Biochemist: How can a small helical protein hold on to a surface where greasy side chains sit among charged ones and water competes for every polar group? That is the problem posed by the purine-binding chemotaxis protein CheW from a Leptospiraceae bacterium.

The target, possibly one domain of the protein: MTRSQYLTFHLGSEDYGIEILNVKEIIQYSGVTNVPRTPDYVLGVINLRGNVVPVLDLLNLFGEDHIRQTKRTCIIIVEIEDAGEAMQAGLIVDEVDEVIGLGPDEIEKAPSFGSGTRTRFIKAMGKLGERFIILLDLTRIIAPDELHVFKDEGGGD

The starting 68-residue minibinder: SAEMERELAALADRLAQEVPLGADIDAAYASFRKELLGKGVTEKEFEDFFTLFKARYKQKQLREFKNQ

In silico complex, binder last:
Amino acid sequence: MTRSQYLTFHLGSEDYGIEILNVKEIIQYSGVTNVPRTPDYVLGVINLRGNVVPVLDLLNLFGEDHIRQTKRTCIIIVEIEDAGEAMQAGLIVDEVDEVIGLGPDEIEKAPSFGSGTRTRFIKAMGKLGERFIILLDLTRIIAPDELHVFKDEGGGD
Amino acid sequence: SAEMERELAALADRLAQEVPLGADIDAAYASFRKELLGKGVTEKEFEDFFTLFKARYKQKQLREFKNQ
């Protein structure tokens, strides 16, 4: 059994993980361009080598206040394929941590709990010693309907 | 095989150390895939190799990022 590889990071009071295959790069937060009439969790956009990439505030998406920015704040650039199209987004986080491997015995199905907004974005829970790591479902986070506007902004096509 | 897995893991580690920071490692996917499949590596073995290579390279990037 091949261990799955995750990039872990701190966000609010908890530790999260996303699959390394979806990570393109990690950059230091240095601001975004605000875009009017986007959902509140869209902090703004950045220009990444000529591409417009939305930056998502995961705490706000999860139903909390916006992330507080510090010198350690960074953006994790992720990419998924949805319906044959590549979709990129930046995830603003408090601090990146490490790359870890988790085997099947270290991953549990996400527990059922109430109507919490965060729950629908959780794929599973990881256990690494005494640490619990919330494993996120990137496809649900980068929801195509609300973020499709950023895919059609180039060239006027 | 277990021997092939060990060889590919060692290759992944070595390449991650050798590839300079700032390189576009995703652009190398097709080239590595063509070469390794041509040498008899299975598609699953290649995917596991590239995943491990990417993970090690990201670890190196992370260390550099934290040293800023």
């Amino acid at each position: 059994m091949t261990r799955s590889q995750y990039l872990t990071f701190h966000l609010g009071s908890e530790d999260y993980g996303i699959e390394i295959l979806n990570v393109k790069e990690i950059i230091q937060y240095s601001g975004v361009t605000n875009v009017p009439r986007t959902p509140d969790y869209v902090l703004g956009v950045i220009n990444l080598r000529g591409n417009v990439v939305p930056v998502l505030d995961l705490l706000n998406l999860f139903g909390e206040d916006h992330i507080r920015q510090t010198k350690r704040t960074c953006i994790i650039i992720v990419e998924i394929e949805d319906a044959g199209e590549a979709m990129q987004a930046g995830l603003i986080v408090d601090e990146v941590d490490e790359v870890i491997g988790l085997g099947p015995d270290e991953i549990e199905k996400a527990p059922s709990f109430g109507s919490g907004t965060r729950t629908r974005f959780i794929k599973a829970m990881g256990k690494l010693g005494e640490r619990f790591i919330i494993l996120l479902d990137l496809t649900r986070i980068i929801a195509p309907d609300e973020l499709h506007v950023f895919k059609d902004e180039g060239g006027g096509d | 095989s277990a021997e092939m897995e060990r060889e590919l893991a060692a290759l992944a580690d070595r390449l991650a150390q050798e590839v300079p920071l700032g390189a576009d490692i995703d652009a190398a996917y097709a080239s590595f895939r063509k070469e390794l499949l041509g040498k008899g590596v299975t598609e699953k073995e290649f995917e596991d190799f590239f995943t491990l290579f990417k993970a090690r390279y990201k670890q190196k990037q992370l260390r550099e990022f934290k040293n800023q």

Structural biologist: All the structures and binding effects here are computed by a model, and none is measured.

Biochemist: What does D26P do, in the binder's second helix?

Structural biologist: The starting design has no reliably predicted binding position, so Asp26 has no known partner. The variant ranks worse and is dropped. It cannot be placed reliably either, leaving no contacts to explain the result.

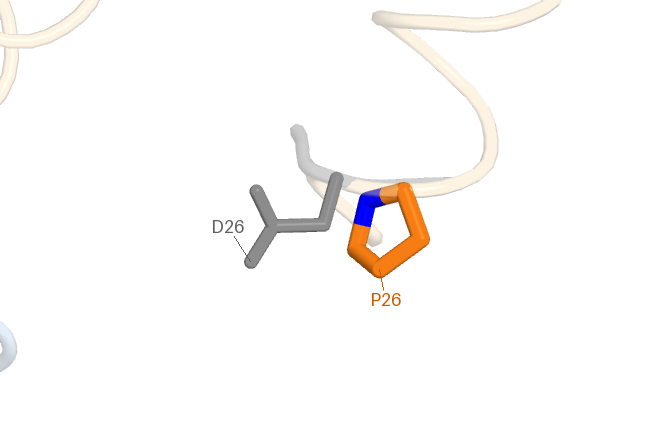
D26P with the old binder laid onto the new pose and no target residue close enough to draw; close-ups show old side chains in gray, new ones in orange and target residues in blue. Throughout, dashed lines are the polar contacts of just the one model drawn; the text goes by what most predictions agree on, which may be fewer bonds.

Biochemist: And K58R, in the third helix?

Structural biologist: Lys58 likewise has no assignable contacts. This change is expected to help, and the variant becomes the running best. The binder now has a defined position, with Arg58 lying against the target's Ile20 and hydrogen bonding to the backbone of its Lys24. A long side chain with a polar tip plausibly serves both partners.

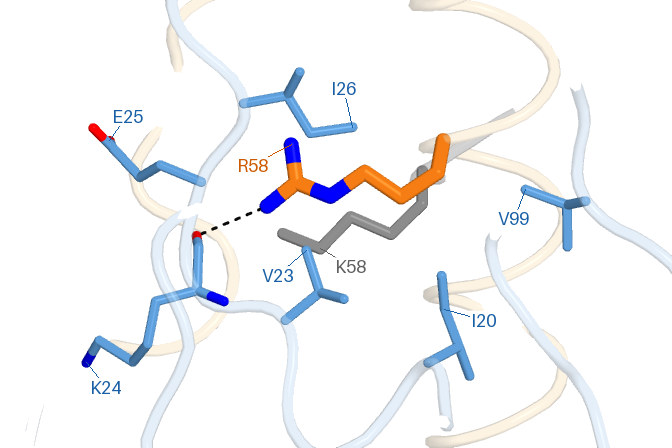
K58R with target residues Ile20, Val23, Lys24, Glu25, Ile26 and Val99.

Biochemist: What about K66F, near the end of that helix?

Structural biologist: Lys66 rests against the target's Asp97, forming a salt bridge and a hydrogen bond to its backbone. Predicted affinity is far lower, so lysine stays. The model can no longer place the binder with confidence. Phenylalanine supplies neither a charge nor a side-chain hydrogen bond donor, which probably suits this polar spot poorly.

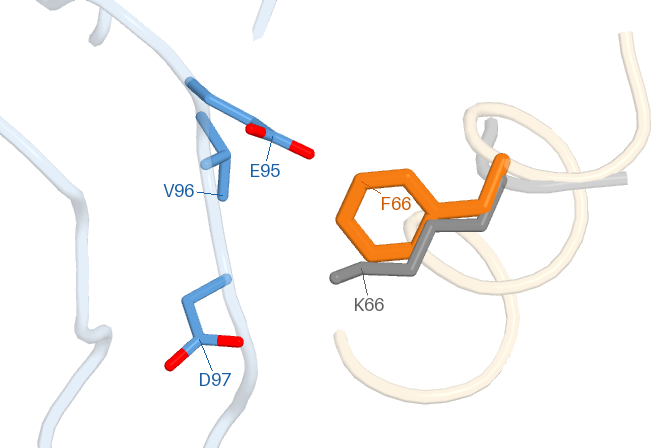
K66F with target residues Glu95, Val96 and Asp97.

Biochemist: How does T42S fare?

Structural biologist: Thr42 sits in a binder loop with no lasting target contact. The change is predicted to be tolerated, but is not kept. Serine also stays clear of the target. Elsewhere the binder's Phe65 picks up the target's Val96, without evident benefit.

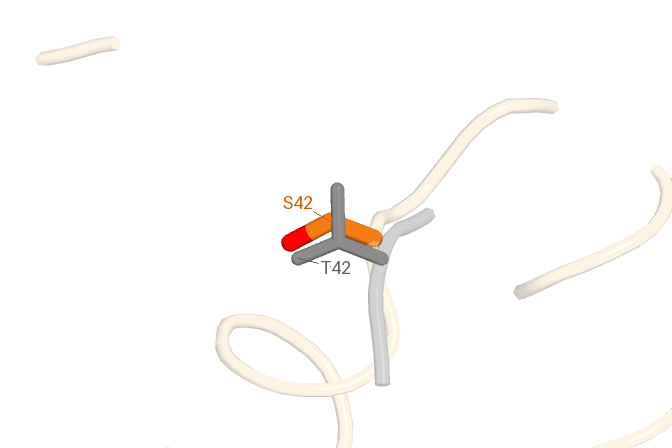
T42S, with no target residue close enough to draw.

Biochemist: What happens with D26S?

Structural biologist: In the running best, Asp26 just grazes the target's Val23 and Lys24. Serine is expected to hurt and is discarded. The binding position becomes uncertain. An attraction between aspartate and Lys24 might be lost, but such faint contacts explain little.

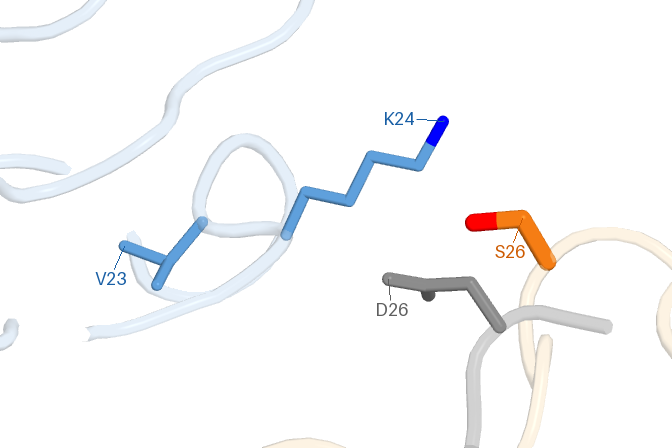
D26S with target residues Val23 and Lys24.

Biochemist: And D24Q, in the loop before the second helix?

Structural biologist: Asp24 lies against the target's Arg49 and forms a salt bridge with it. The variant ranks about the same, so aspartate remains. Glutamine still touches Arg49 and hydrogen bonds to it, suggesting that a neutral polar partner serves as well as a charged one here.

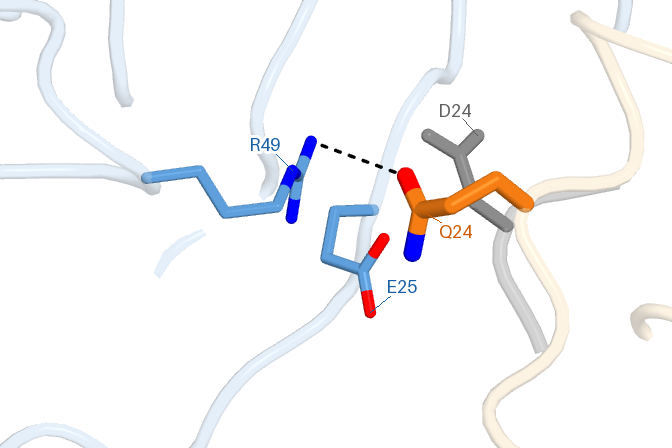
D24Q with target residues Glu25 and Arg49.

Biochemist: What does A55F do, in the third helix?

Structural biologist: Ala55 sits against Gln5, on a target strand. The change is predicted to be severely damaging and is rejected. No dependable binding position remains. The helix probably approaches so closely here that a methyl group fits but a ring does not.

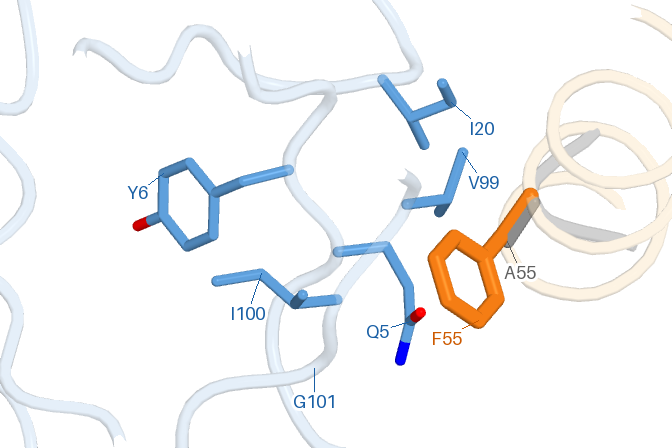
A55F laid onto the earlier design's pose, with target residues including Gln5, Tyr6, Ile20 and Val99.

Biochemist: And next door, K54Y?

Structural biologist: Lys54 touches the target's Ile20 and Leu21, and hydrogen bonds to their backbones and that of Val23. Predicted affinity is higher, making this the running best. Tyr54 keeps the contacts with Ile20 and Leu21 and the bond to Val23. Its ring likely covers these greasy helical residues better, while its hydroxyl can still satisfy the backbone.

Other contacts shift too. The binder's Phe50, Leu62 and Phe65 gain contacts with the target's Leu21, Ile26 and Val96, respectively, while the binder's Gln61 loses its packing and backbone hydrogen bond with Ile26.

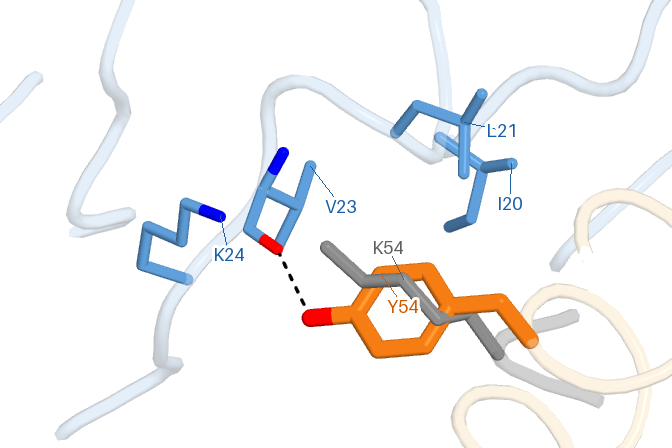
K54Y with target residues Ile20, Leu21, Val23 and Lys24.

Biochemist: What about Q61L, further along the helix?

Structural biologist: Gln61 now only brushes the target's Ile26. The variant ranks far worse, and glutamine is retained. The binder's placement becomes unreliable. Leucine might suit a neighboring isoleucine, but it cannot offer a side-chain hydrogen bond to the strand's backbone. That is only a guess, since the slight existing contact does not account for so large a loss.

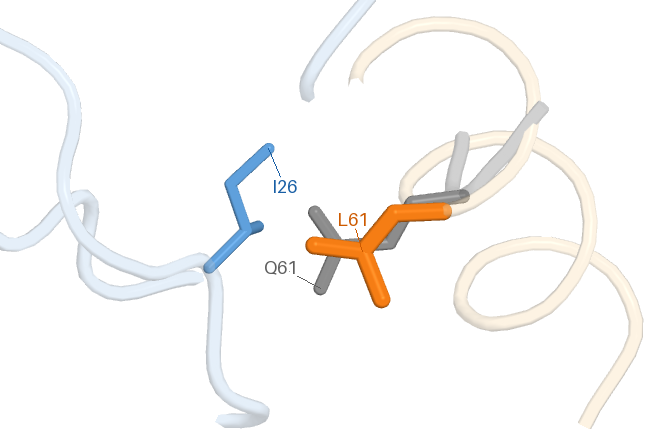
Q61L laid onto the earlier design's pose, with target residue Ile26.

Biochemist: How about D48N, earlier in the same helix?

Structural biologist: Asp48 touches the target's Met1. This change is expected to hurt, so it is left behind. Asn48 touches the target's Thr2 instead, and the binder's Gln61 settles against Ile26 again. The negative charge may be useful near the amino terminus of this target chain, though the contacts do not establish that.

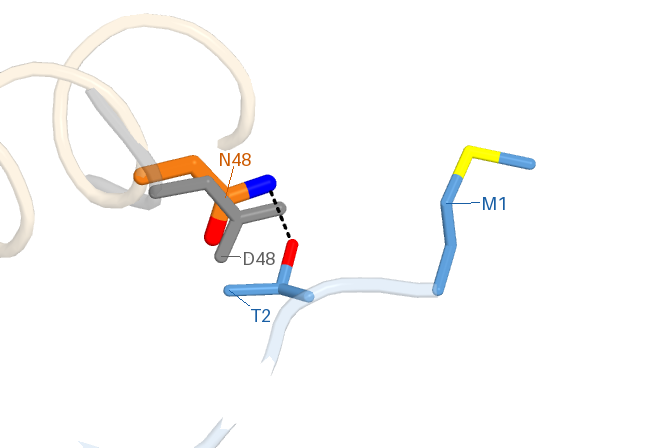
D48N with target residues Met1 and Thr2.

Biochemist: What does R58K do, restoring the original residue?

Structural biologist: Arg58 still lies against the target's Ile20 and bonds to the backbone of Lys24. The reversal is predicted to be advantageous and gives the new running best. Lysine makes the same contacts. The binder's Gln59 gains a hydrogen bond to the backbone of the target's Val99, while Leu62 leaves the target's Leu7 and Ile26, and Lys66 loses its salt bridge with Asp97.

Arginine ranks better with lysine at position 54, and lysine ranks better with tyrosine there. These positions are a helical turn apart and both touch Ile20, so the preference at one probably depends on the other.

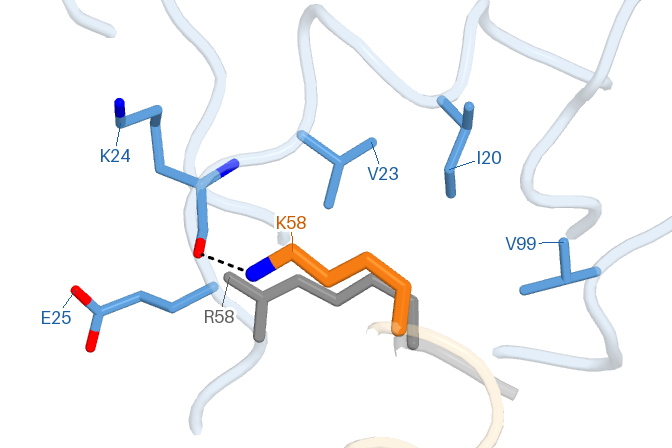
R58K with target residues Ile20, Val23, Lys24, Glu25 and Val99.

Biochemist: And E7R, in the first helix?

Structural biologist: Glu7 has no persistent partner on the target. Predicted affinity is essentially unchanged, and the running best stands. Arginine finds no partner either, which likely explains why reversing the charge matters so little.

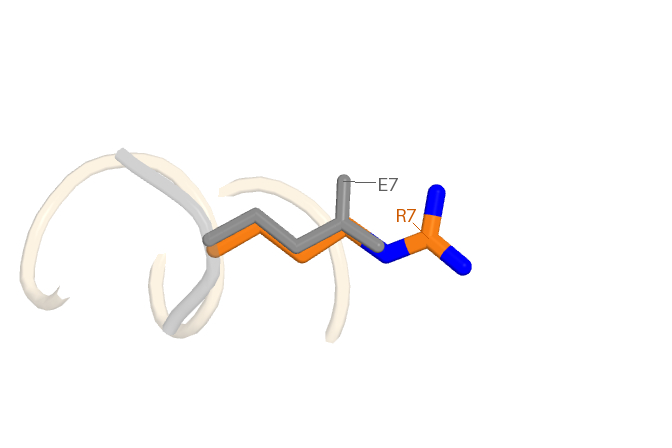
E7R, with no target residue close enough to draw.

Biochemist: What about S31A, in the second helix?

Structural biologist: Ser31 lies away from the interface. Alanine is predicted to be tolerated but is not adopted. It too makes no steady contact, so the lost hydroxyl apparently contributes little to predicted binding.

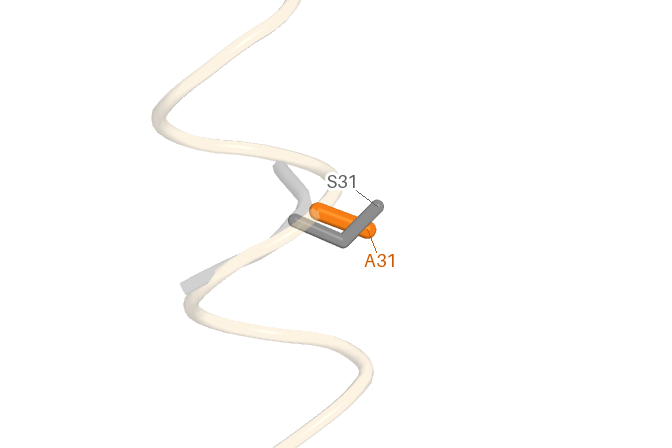
S31A, with no target residue close enough to draw.

Biochemist: And S1G, at the binder's tip?

Structural biologist: Ser1 does not consistently touch the target. The ranking hardly moves, so serine stays. Glycine is equally detached. The bond from the binder's Gln59 to the target's Val99 backbone disappears, suggesting that it is not essential.

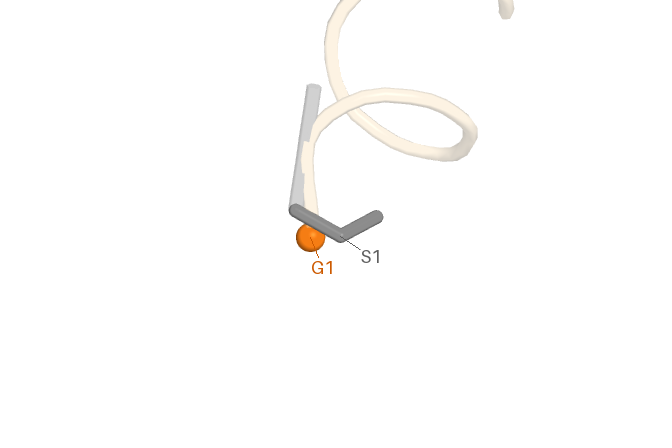
S1G, with no target residue close enough to draw.

Biochemist: How does D26P fare in the present running best?

Structural biologist: Asp26 now has no stable target contact. This time the change is expected neither to help nor to hurt, and it is not carried forward. Proline makes no stable contact either. Replacing Asp26 ranks worse in the earlier designs, so its importance seems to depend on the rest of the interface.

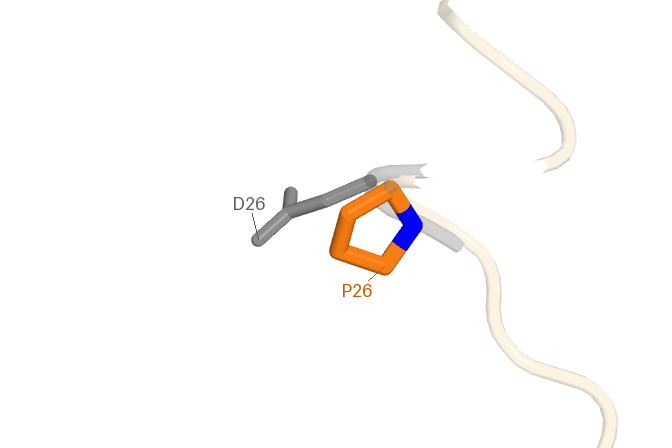
D26P, with no target residue close enough to draw.

Biochemist: What does E5D do, in the first helix?

Structural biologist: Glu5 holds no steady contact with the target. The variant ranks about level with the running best and is not kept. Aspartate has no regular partner either, so shortening the side chain probably leaves the interface undisturbed.

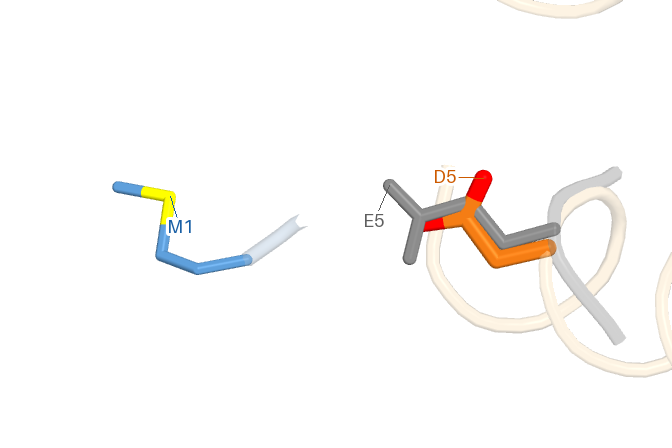
E5D with target residue Met1.

Biochemist: Which design is best overall?

Structural biologist: The R58K variant. With position 58 restored, it differs from the start only by K54Y, yet it ranks far better and has a confidently predicted interface.

Its sequence: SAEMERELAALADRLAQEVPLGADIDAAYASFRKELLGKGVTEKEFEDFFTLFYARYKQKQLREFKNQ

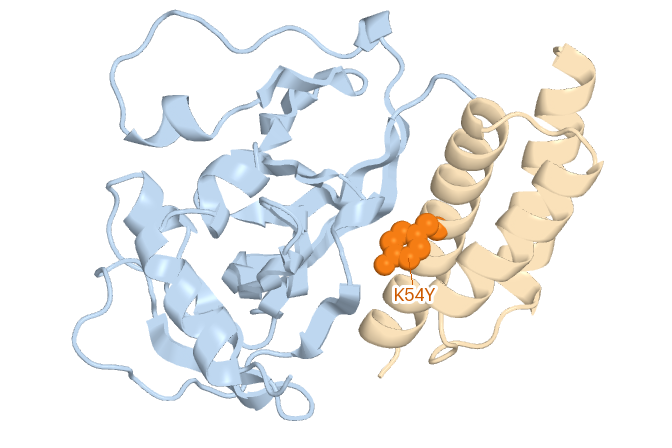
The final complex, with the target in pale blue, the binder in pale orange and the side chain that differs from the start as orange spheres.

Biochemist: So what does this target want from a binder?

Structural biologist: The predictions favor one helix, the binder's third, laid across the target's Ile20 and Leu21 and the neighboring strands. Binder residues Phe50, Thr51 and Tyr54 cover Leu21, with Tyr54 also touching Ile20. Further along, Leu62 meets the target's Val96 and Glu98, and Phe65 spans its Ile26, Ile27, Gln28, Cys74 and Val96. Positions 50, 51, 62 and 65 are never varied, so their roles rest on the modelled structure alone.

Alongside that packing, the predictions favor side chains that reach the target's backbone: Tyr54 to Val23, Lys58 to Lys24, Lys66 to Val96 and Asp97, and, less critically, Gln59 to Val99. Position 54 suits an aromatic ring with a polar tip, and beside it lysine is preferred to arginine at 58. Position 55 appears to need a small residue against the target's Gln5.

The changes to avoid are a bulky ring at 55, greasy replacements for Gln61 or Lys66, and neutralizing Asp48. Changes away from the interface mostly make no predicted difference, though position 26 shows that tolerance in one design need not carry over to another.